The target is a general stress protein with an FMN-binding split barrel domain, from Bacteroidota.

Target sequence: MGQAQSPHKDLNGQEAIETIKKLTEKAGVCFFVTNIGKNAHSIPMSLQEVDEEGTLWFISSSESTHNENLAKDNTAQLYFLNNSSYEYVFIQGKAEVSKDRALIEKYYSHFADAWFDGKDDPRITVIGVKPDDGYYYETKDNKVFAMAKMVFAAVTGAKTEDGGVEGGLNV

Starting minibinder sequence: SRRLRIELPASLSLEDAERRVRREVVRFLGSDDVHVQLSKFLPKDAPEPQLAVMIWLDGRVVAPAFVPPDAAGRFAFTITSDN

Structure prediction before any mutation:
Amino acid sequence: MGQAQSPHKDLNGQEAIETIKKLTEKAGVCFFVTNIGKNAHSIPMSLQEVDEEGTLWFISSSESTHNENLAKDNTAQLYFLNNSSYEYVFIQGKAEVSKDRALIEKYYSHFADAWFDGKDDPRITVIGVKPDDGYYYETKDNKVFAMAKMVFAAVTGAKTEDGGVEGGLNV
Amino acid sequence: SRRLRIELPASLSLEDAERRVRREVVRFLGSDDVHVQLSKFLPKDAPEPQLAVMIWLDGRVVAPAFVPPDAAGRFAFTITSDN
């Protein structure tokens, strides 16, 4: 990410939810990271929605590595990139994997037919990620315009951790 | 800062590409605690799958990237180090 240590503005509660919703839905796709630690597993996943409570929703498969990992450790890290607007969001939270029919029907679309045998496919899961903390920052043309720490559980005092190592990828 | 440009042929398997990227990053950064995961995904409105690049160094994420293919179907990206 380079040296993006500009001024910090902390966001809490509903303000954090609104900011997450705006930025993550704009990005649309994230790196969904599970098995946090030395052999972490990352896979791109499309965000379906951020709901009014701040939960991030995804469609997935019970046969996937990330579903298996979440059964052992429900910590997830999400990295949203919007290269066209140079907006980046990091979120750490707790994931819940579900086969709730109402959730499946809500988020299943015909695009999922490429991977499933319709909405009744028994492999379908829905993942809801409840954010604990994170931060976002914006940069444009080598400048950082904003960086903010986001705290969700810190209505009860949770802390933000940096999940990255400095270095850049340039495409 | 130093730069490493990586170019991956269209014909290279993801497994082979991961090993190649890891080897080049290890050499470039001088650390053997490097973990690389590559995958492909098709963004909703994109004409072709993109390469998703995730690299960990010493257990920490290096800046991730989504890389579209070039006209020849190759994937190219650059890693920058401050030292």
């Amino acid at each position: 990410m380079g040296q993006a240590q500009s001024p910090h503005k902390d966001l809490n509660g509903q303000e954090a939810i609104e900011t997450i919703k705006k930025l993550t839905e704009k990005a649309g796709v994230c790196f969904f990271v599970t098995n946090i630690g030395k052999n972490a597993h990352s896979i791109p996943m499309s965000l379906q929605e951020v709901d009014e409570e701040g939960t991030l929703w995804f469609i997935s498969s019970s046969e996937s590595t990330h579903n298996e990992n979440l059964a052992k450790d429900n910590t997830a890290q999400l990295y949203f990139l919007n290269n066209s607007s140079y907006e980046y969001v990091f979120i750490q939270g707790k994931a819940e994997v579900s086969k709730d029919r109402a959730l499946i029907e809500k988020y299943y679309s015909h695009f999922a037919d490429a991977w499933f045998d319709g909405k009744d496919d028994p492999r379908i899961t829905v993942i809801g990620v409840k954010p604990d903390d994170g931060y976002y920052y914006e940069t444009k043309d080598n400048k950082v315009f904003a960086m903010a720490k986001m705290v969700f559980a810190a209505v009860t005092g949770a802390k933000t951790e940096d999940g990255g190592v400095e270095g850049g990828l340039n495409v | 800062s130093r730069r490493l440009r990586i170019e991956l042929p269209a014909s290279l398997s993801l497994e082979d590409a991961e090993r190649r990227v890891r080897r080049e990053v290890v050499r470039f950064l001088g650390s053997d605690d490097v973990h690389v995961q590559l995958s492909k995904f098709l963004p909703k409105d994109a004409p072709e799958p993109q390469l998703a690049v995730m690299i960990w160094l010493d257990g920490r994420v290096v800046a991730p990237a989504f890389v579209p293919p070039d006209a020849a179907g190759r994937f190219a990206f650059t890693i920058t180090s401050d030292n």

Every structure and outcome here is a computed prediction, and none comes from a measurement of binding.

## Trial 1: Position 60

Is R to F at binder position 60 bad news for binding?

Prediction: No, neither good nor bad. R60, on the binder's fourth strand, has no lasting contact with the target. In a shifted pose, phenylalanine lies against target V155 and T156, but this added contact brings no clear benefit. The starting sequence remains the working design.

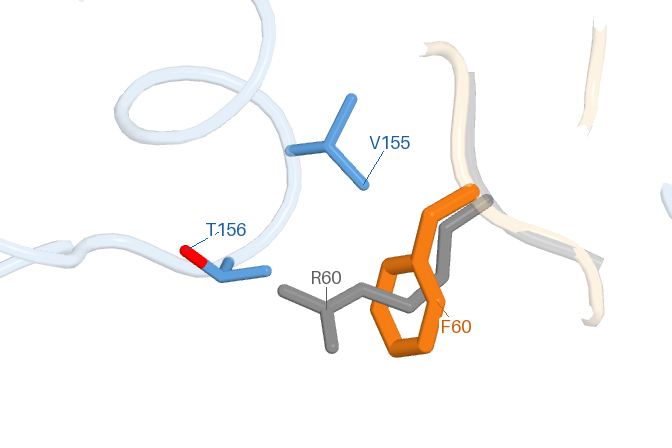
R to F at position 60 near target V155 and T156, with the old binder overlaid on the new pose, the old side chain gray, the new one orange and target residues blue. The close-ups each come from a single predicted structure, whose polar contacts are dashed; only those that persist from model to model count as bonds in the text.

## Trial 2: Position 56

Should I prioritize W to L at position 56 when choosing binders to make?

Prediction: No, expected binding falls sharply. W56, on the third strand, rests against target A40 and S42. With leucine, the binder cannot be placed reliably, which suggests that the smaller side chain cannot replace the broad indole ring. W56 stays.

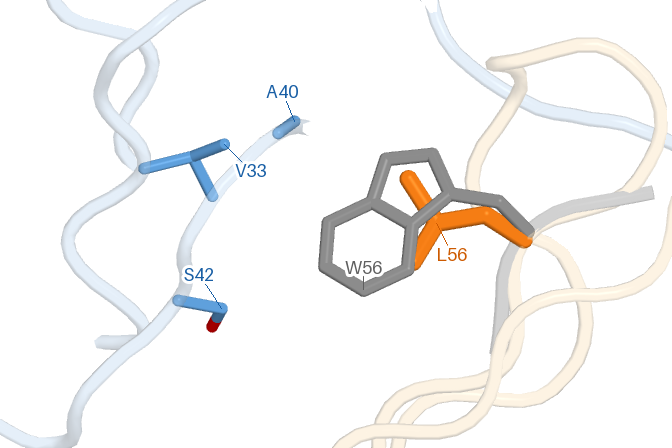
W to L at position 56, overlaid on the earlier pose, with target V33, A40 and S42.

## Trial 3: Position 82

Will D to E at position 82 let the binder engage the target more strongly?

Prediction: No, about as strongly. This loop residue keeps its charge and makes no consistent target contact at either length. The working design is unchanged.

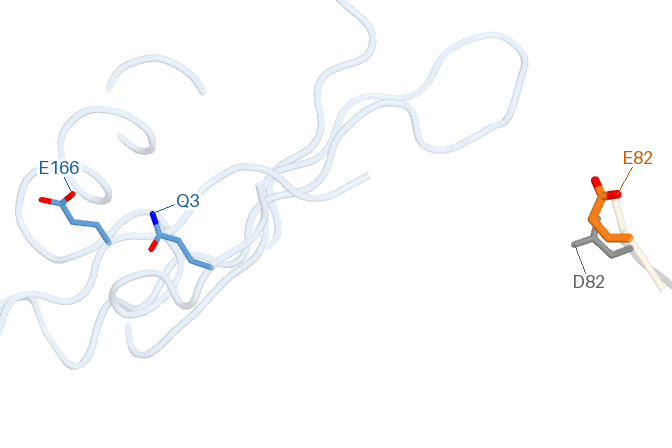
D to E at position 82, with target Q3 and E166.

## Trial 4: Positions 60 and 61

Does the binder bind better with R to W at position 60 and V to Q at position 61?

Prediction: No, far worse. Binder V61 sits against target Y79, while R60 has no stable partner. The variant has no dependable binding arrangement and is dropped. Polar glutamine may spoil a hydrophobic contact with the tyrosine ring, but the bulky tryptophan could also contribute.

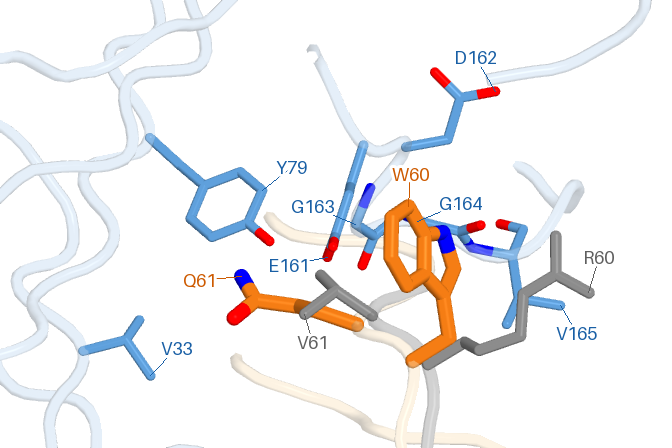
R to W at position 60 and V to Q at position 61, overlaid on the earlier pose, with target V33, Y79 and E161 through V165.

## Trial 5: Positions 3 and 64

Is it bad news to combine R to Q at binder position 3 with P to G at position 64?

Prediction: No, expected binding is about the same. Position 3, on the first strand, holds no steady target contact before or after. P64, on the fourth, presses against target F31 and L81, whereas glycine only brushes these and V151. The pose shifts, and binder F66 trades target L81 for P44, so losses and gains may balance. Neither substitution is kept.

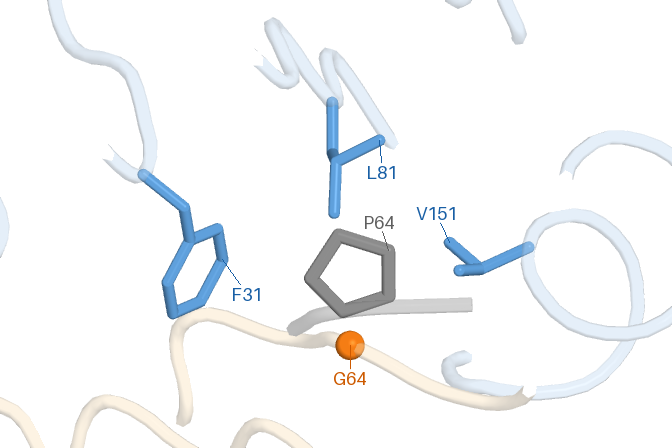
P to G at position 64, with the old binder overlaid on the new pose, near target F31, L81 and V151.

## Trial 6: Position 52

Should I prioritize binders with A to G at position 52?

Prediction: Yes, modelled binding rises. A52, on the third strand, contacts target F31 and P44. Glycine only grazes F31, but the binder resettles and its F66 now reaches P44. Removing the methyl group may let the surfaces fit together better. G52 enters the working design.

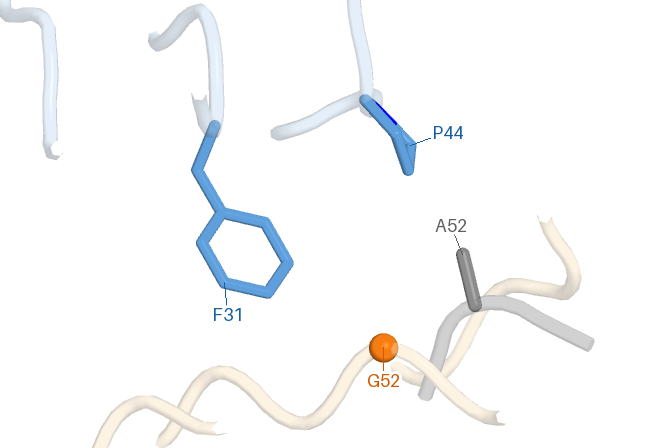
A to G at position 52, with target F31 and P44.

## Trial 7: Position 64

Will P to A at position 64 let the binder engage more strongly?

Prediction: Yes, more strongly. Proline contacts target F31 and L81, while alanine, in an adjusted pose, retains only F31. The contacts alone do not explain the gain. Alanine may suit the strand better because it restores a backbone NH and removes proline's ring constraint. A64 is carried forward.

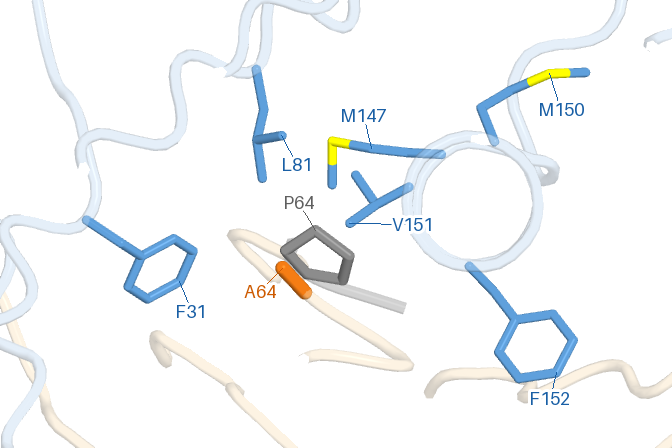
P to A at position 64, with target F31, L81, M147, M150, V151 and F152.

## Trial 8: Position 54

Does the binder bind better with M to V at position 54?

Prediction: No, far worse. M54, on the third strand, reaches target F31, S42 and Y79. Valine keeps F31 and S42 but loses Y79 as the pose moves. A long, flexible side chain probably spans this aromatic patch better than a short, branched one. M54 stays.

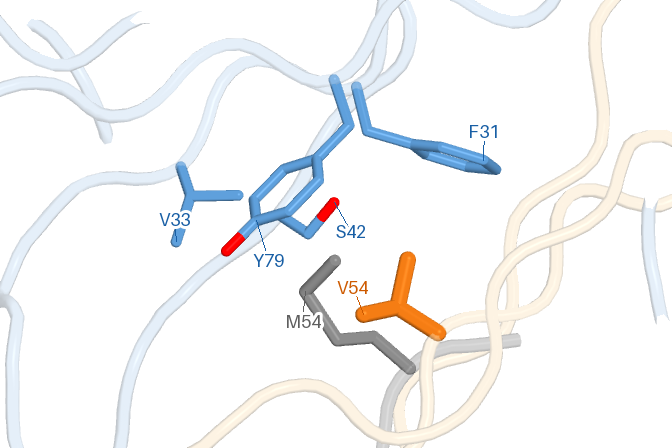
M to V at position 54, with target F31, V33, S42 and Y79.

## Trial 9: Position 3

Is R to N at binder position 3 bad news for binding?

Prediction: No, neither good nor bad. The pose changes, but neither side chain has a lasting target partner, so the positive charge appears dispensable. The working design keeps R3.

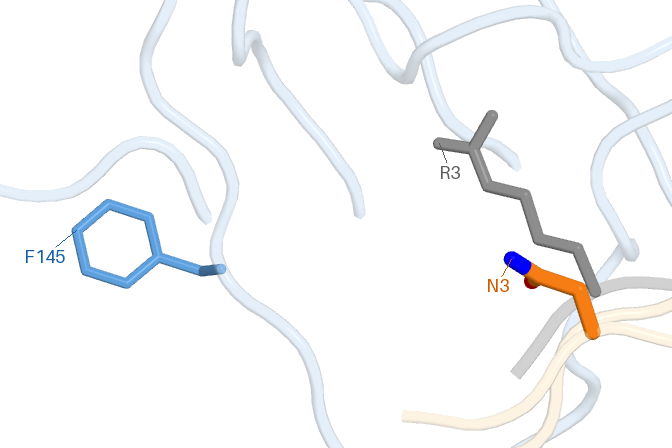
R to N at position 3, with target F145.

## Trial 10: Positions 35 and 64

Should I prioritize a binder with H to Q at position 35 and A to L at position 64?

Prediction: There is no particular reason to, as expected binding hardly changes. On the second strand, glutamine preserves histidine's contact with target N39 and its hydrogen bond to the A40 backbone. Leucine extends the reach of position 64 from target F31 to Y79 and L81 as well. In the shifted pose, binder Q37 also gains a hydrogen bond to the A40 backbone. The extra contacts yield no net advantage, and neither substitution is kept.

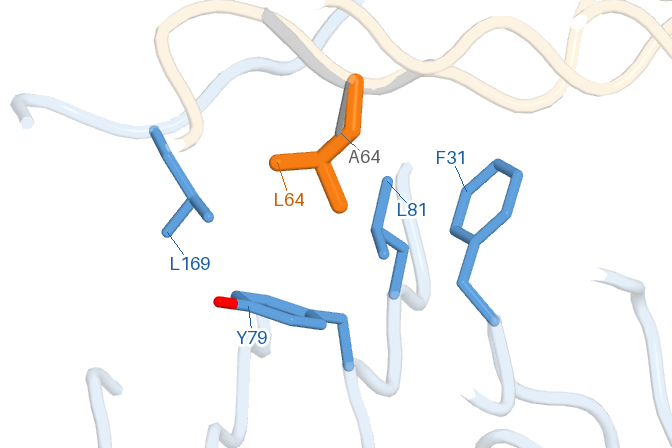
A to L at position 64, with the old binder overlaid on the new pose, near target F31, Y79, L81 and L169.

## Trial 11: Positions 60 and 64

Will R to V at position 60 and A to V at position 64 let the binder engage more strongly?

Prediction: No, less strongly. The pose moves, position 60 loses a faint contact with target V155, and position 64 adds target L81 to F31. Valine branches close to the backbone and might fit awkwardly at 64, but the two effects cannot be separated. The pair is dropped.

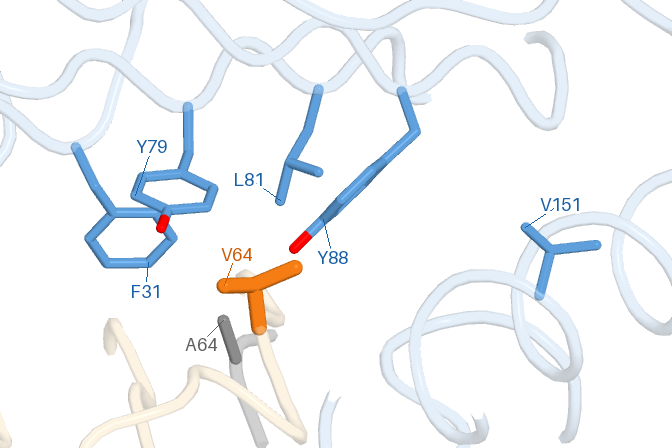
A to V at position 64, with target F31, Y79, L81, Y88 and V151.

## Trial 12: Position 66

Does the binder bind better with F to E at position 66?

Prediction: No, far worse. F66, on the fourth strand, covers target V29, C30, F31, P44 and L81. Glutamate retains only L81, and a new contact between binder W56 and target V33 in the altered pose does not compensate. The likely cost is replacing an aromatic ring with a charge on a hydrophobic patch. F66 stays.

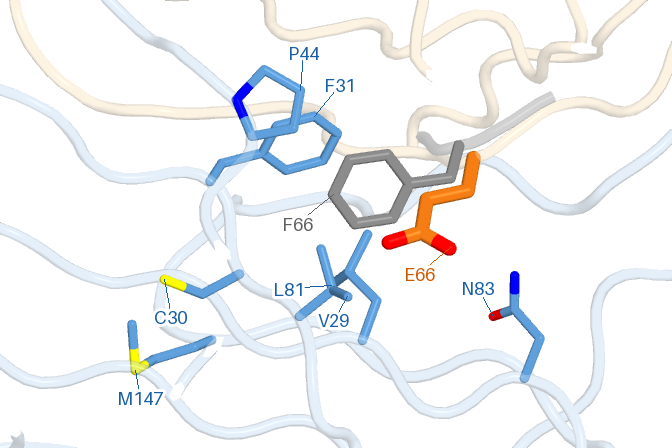
F to E at position 66, with target residues including V29, C30, F31, P44 and L81.

## Trial 13: Positions 37 and 65

Are Q to E at binder position 37 and A to E at position 65 bad news for binding?

Prediction: No, they are good news. On the second strand, E37 keeps glutamine's contacts with target H41 and S42, including the hydrogen bond to the S42 backbone, and adds A40. A65 skims target F31, L81 and M147, and E65 skims only F31 and L81. The pose shifts, and binder W56 loses target S42. A carboxylate may accept the backbone hydrogen bond better, but neither substitution can be credited alone. Both join the working design.

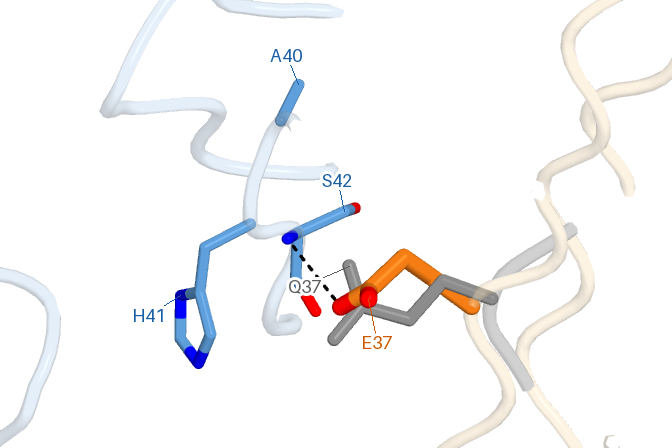
Q to E at position 37, with target A40, H41 and S42.

## Trial 14: Positions 39 and 63

Should I prioritize a binder with S to Q at position 39 and A to R at position 63?

Prediction: No, computed binding falls steeply. S39, on the second strand, meets target P44, and glutamine also reaches I43 in a changed pose. Position 63 has no persistent target contact in either form. The contacts do not explain the loss, though either larger side chain might disturb the fit. Both are discarded.

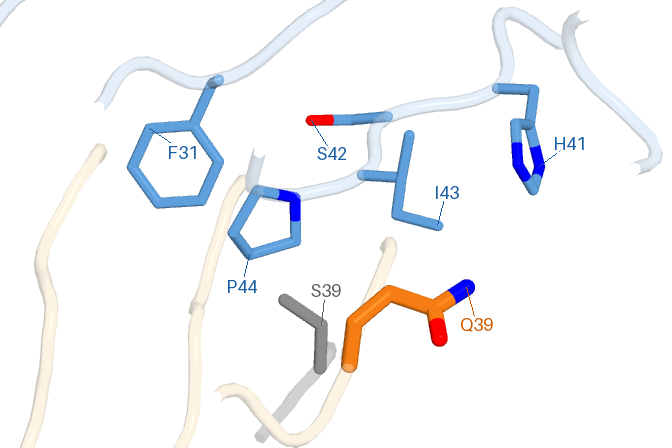
S to Q at position 39, with target F31, H41, S42, I43 and P44.

## Trial 15: Position 79

Will I to V at position 79 let the binder engage more strongly?

Prediction: No, about as strongly. I79, on the fifth strand, touches target L169 in the starting design but has no stable partner in the working design, and valine finds none either. Binder F66 picks up target C30 as the pose moves, without clear benefit. I79 stays.

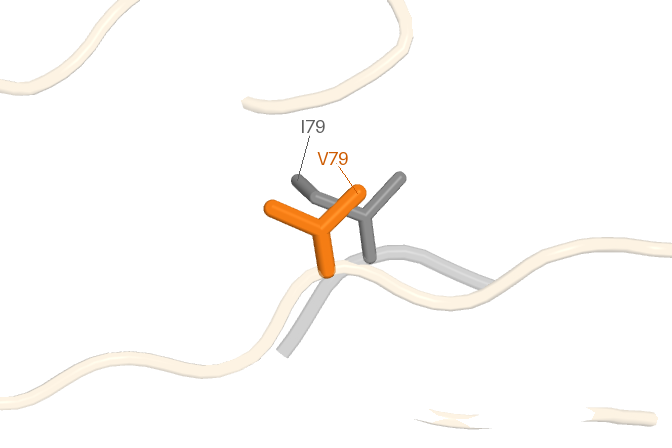
I to V at position 79, with no target residue near enough to show.

## Trial 16: Position 61

Does the binder bind better with V to R at position 61?

Prediction: No, far worse. Valine offers target Y79 a compact hydrophobic surface, and with arginine no reliable pose emerges. A long, charged side chain seems ill suited here, consistent with the result for the pair containing glutamine in trial 4. V61 stays.

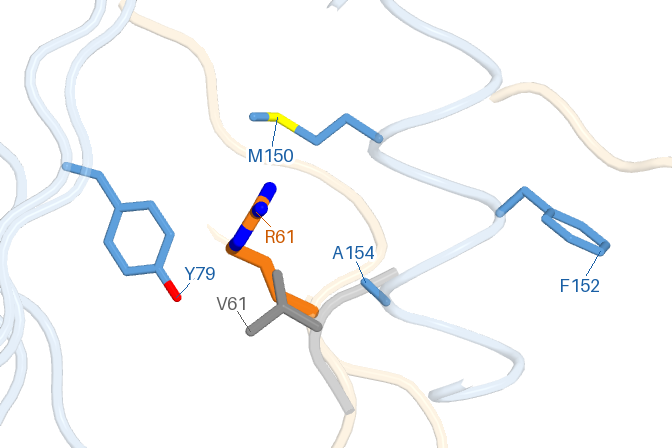
V to R at position 61, with target Y79, M150, F152 and A154.

## Trial 17: Position 63

Is A to H at binder position 63 bad news for binding?

Prediction: No, neither good nor bad. The pose shifts, but neither residue consistently touches the target. This fourth-strand position apparently has room for something larger than alanine. The working design is unchanged.

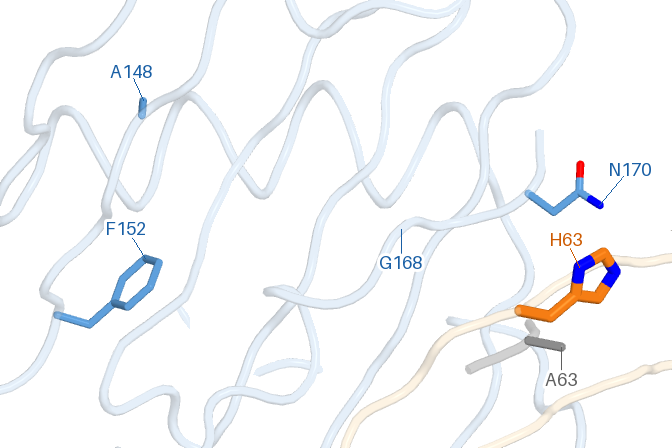
A to H at position 63, with target A148, F152, G168 and N170.

## Trial 18: Positions 62 and 80

Should I prioritize a binder with V to I at position 62 and T to I at position 80?

Prediction: There is no particular reason to, as modelled binding stays about level. Neither position has a lasting target contact before or after. Elsewhere, binder V61 gains a backbone-to-backbone hydrogen bond with target A153 and binder E65 meets target K149, with no evident payoff. Neither substitution is kept.

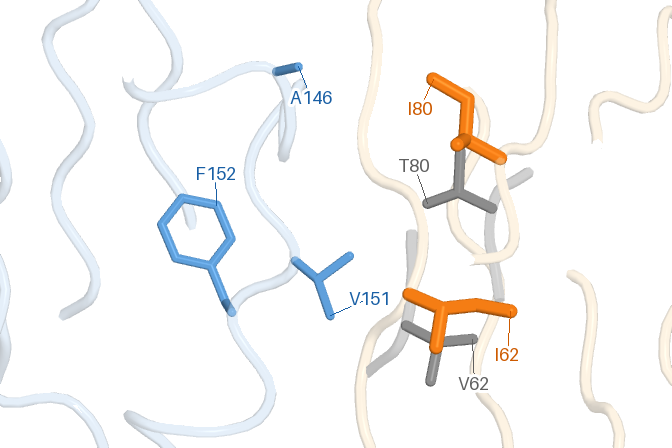
V to I at position 62 and T to I at position 80, with target A146, V151 and F152.

## What the predictions favor

The best design carries A to G at position 52, P to A at position 64, Q to E at position 37 and A to E at position 65. It is predicted to bind far better than the start, and its interface is modelled with confidence.

Final sequence: SRRLRIELPASLSLEDAERRVRREVVRFLGSDDVHVELSKFLPKDAPEPQLGVMIWLDGRVVAAEFVPPDAAGRFAFTITSDN

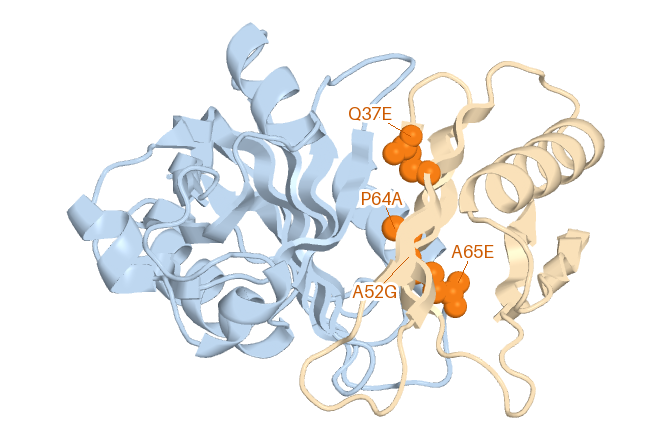
The final complex, with the target pale blue, the binder pale orange and side chains that differ from the start as orange spheres.

The predictions favor hydrophobic cover for the target's strands around F31. The binder supplies an aromatic F66 over target V29, F31, P44 and L81, a long M54 across target F31, V33, S42 and Y79, a compact V61 against target Y79, and a broad W56 against target A40. Between these anchors, small residues do well, with glycine at 52 and alanine at 64, although leucine at 64 is tolerated in the pair tested.

On the binder's second strand, the predictions favor polar side chains that hydrogen bond to the target backbone, H35 to target A40 and E37 to target S42. E37 is supported only together with E65. Binder S39 and F41 meet target P44, F41 also meets target V29, and binder D33 forms a salt bridge with target K38.

The predictions argue against shortening binder M54 or W56, putting a charge at 61 or 66, and pairing W60 with Q61, Q39 with R63, or V60 with V64. They give little reason to add bulk merely to touch more of the target.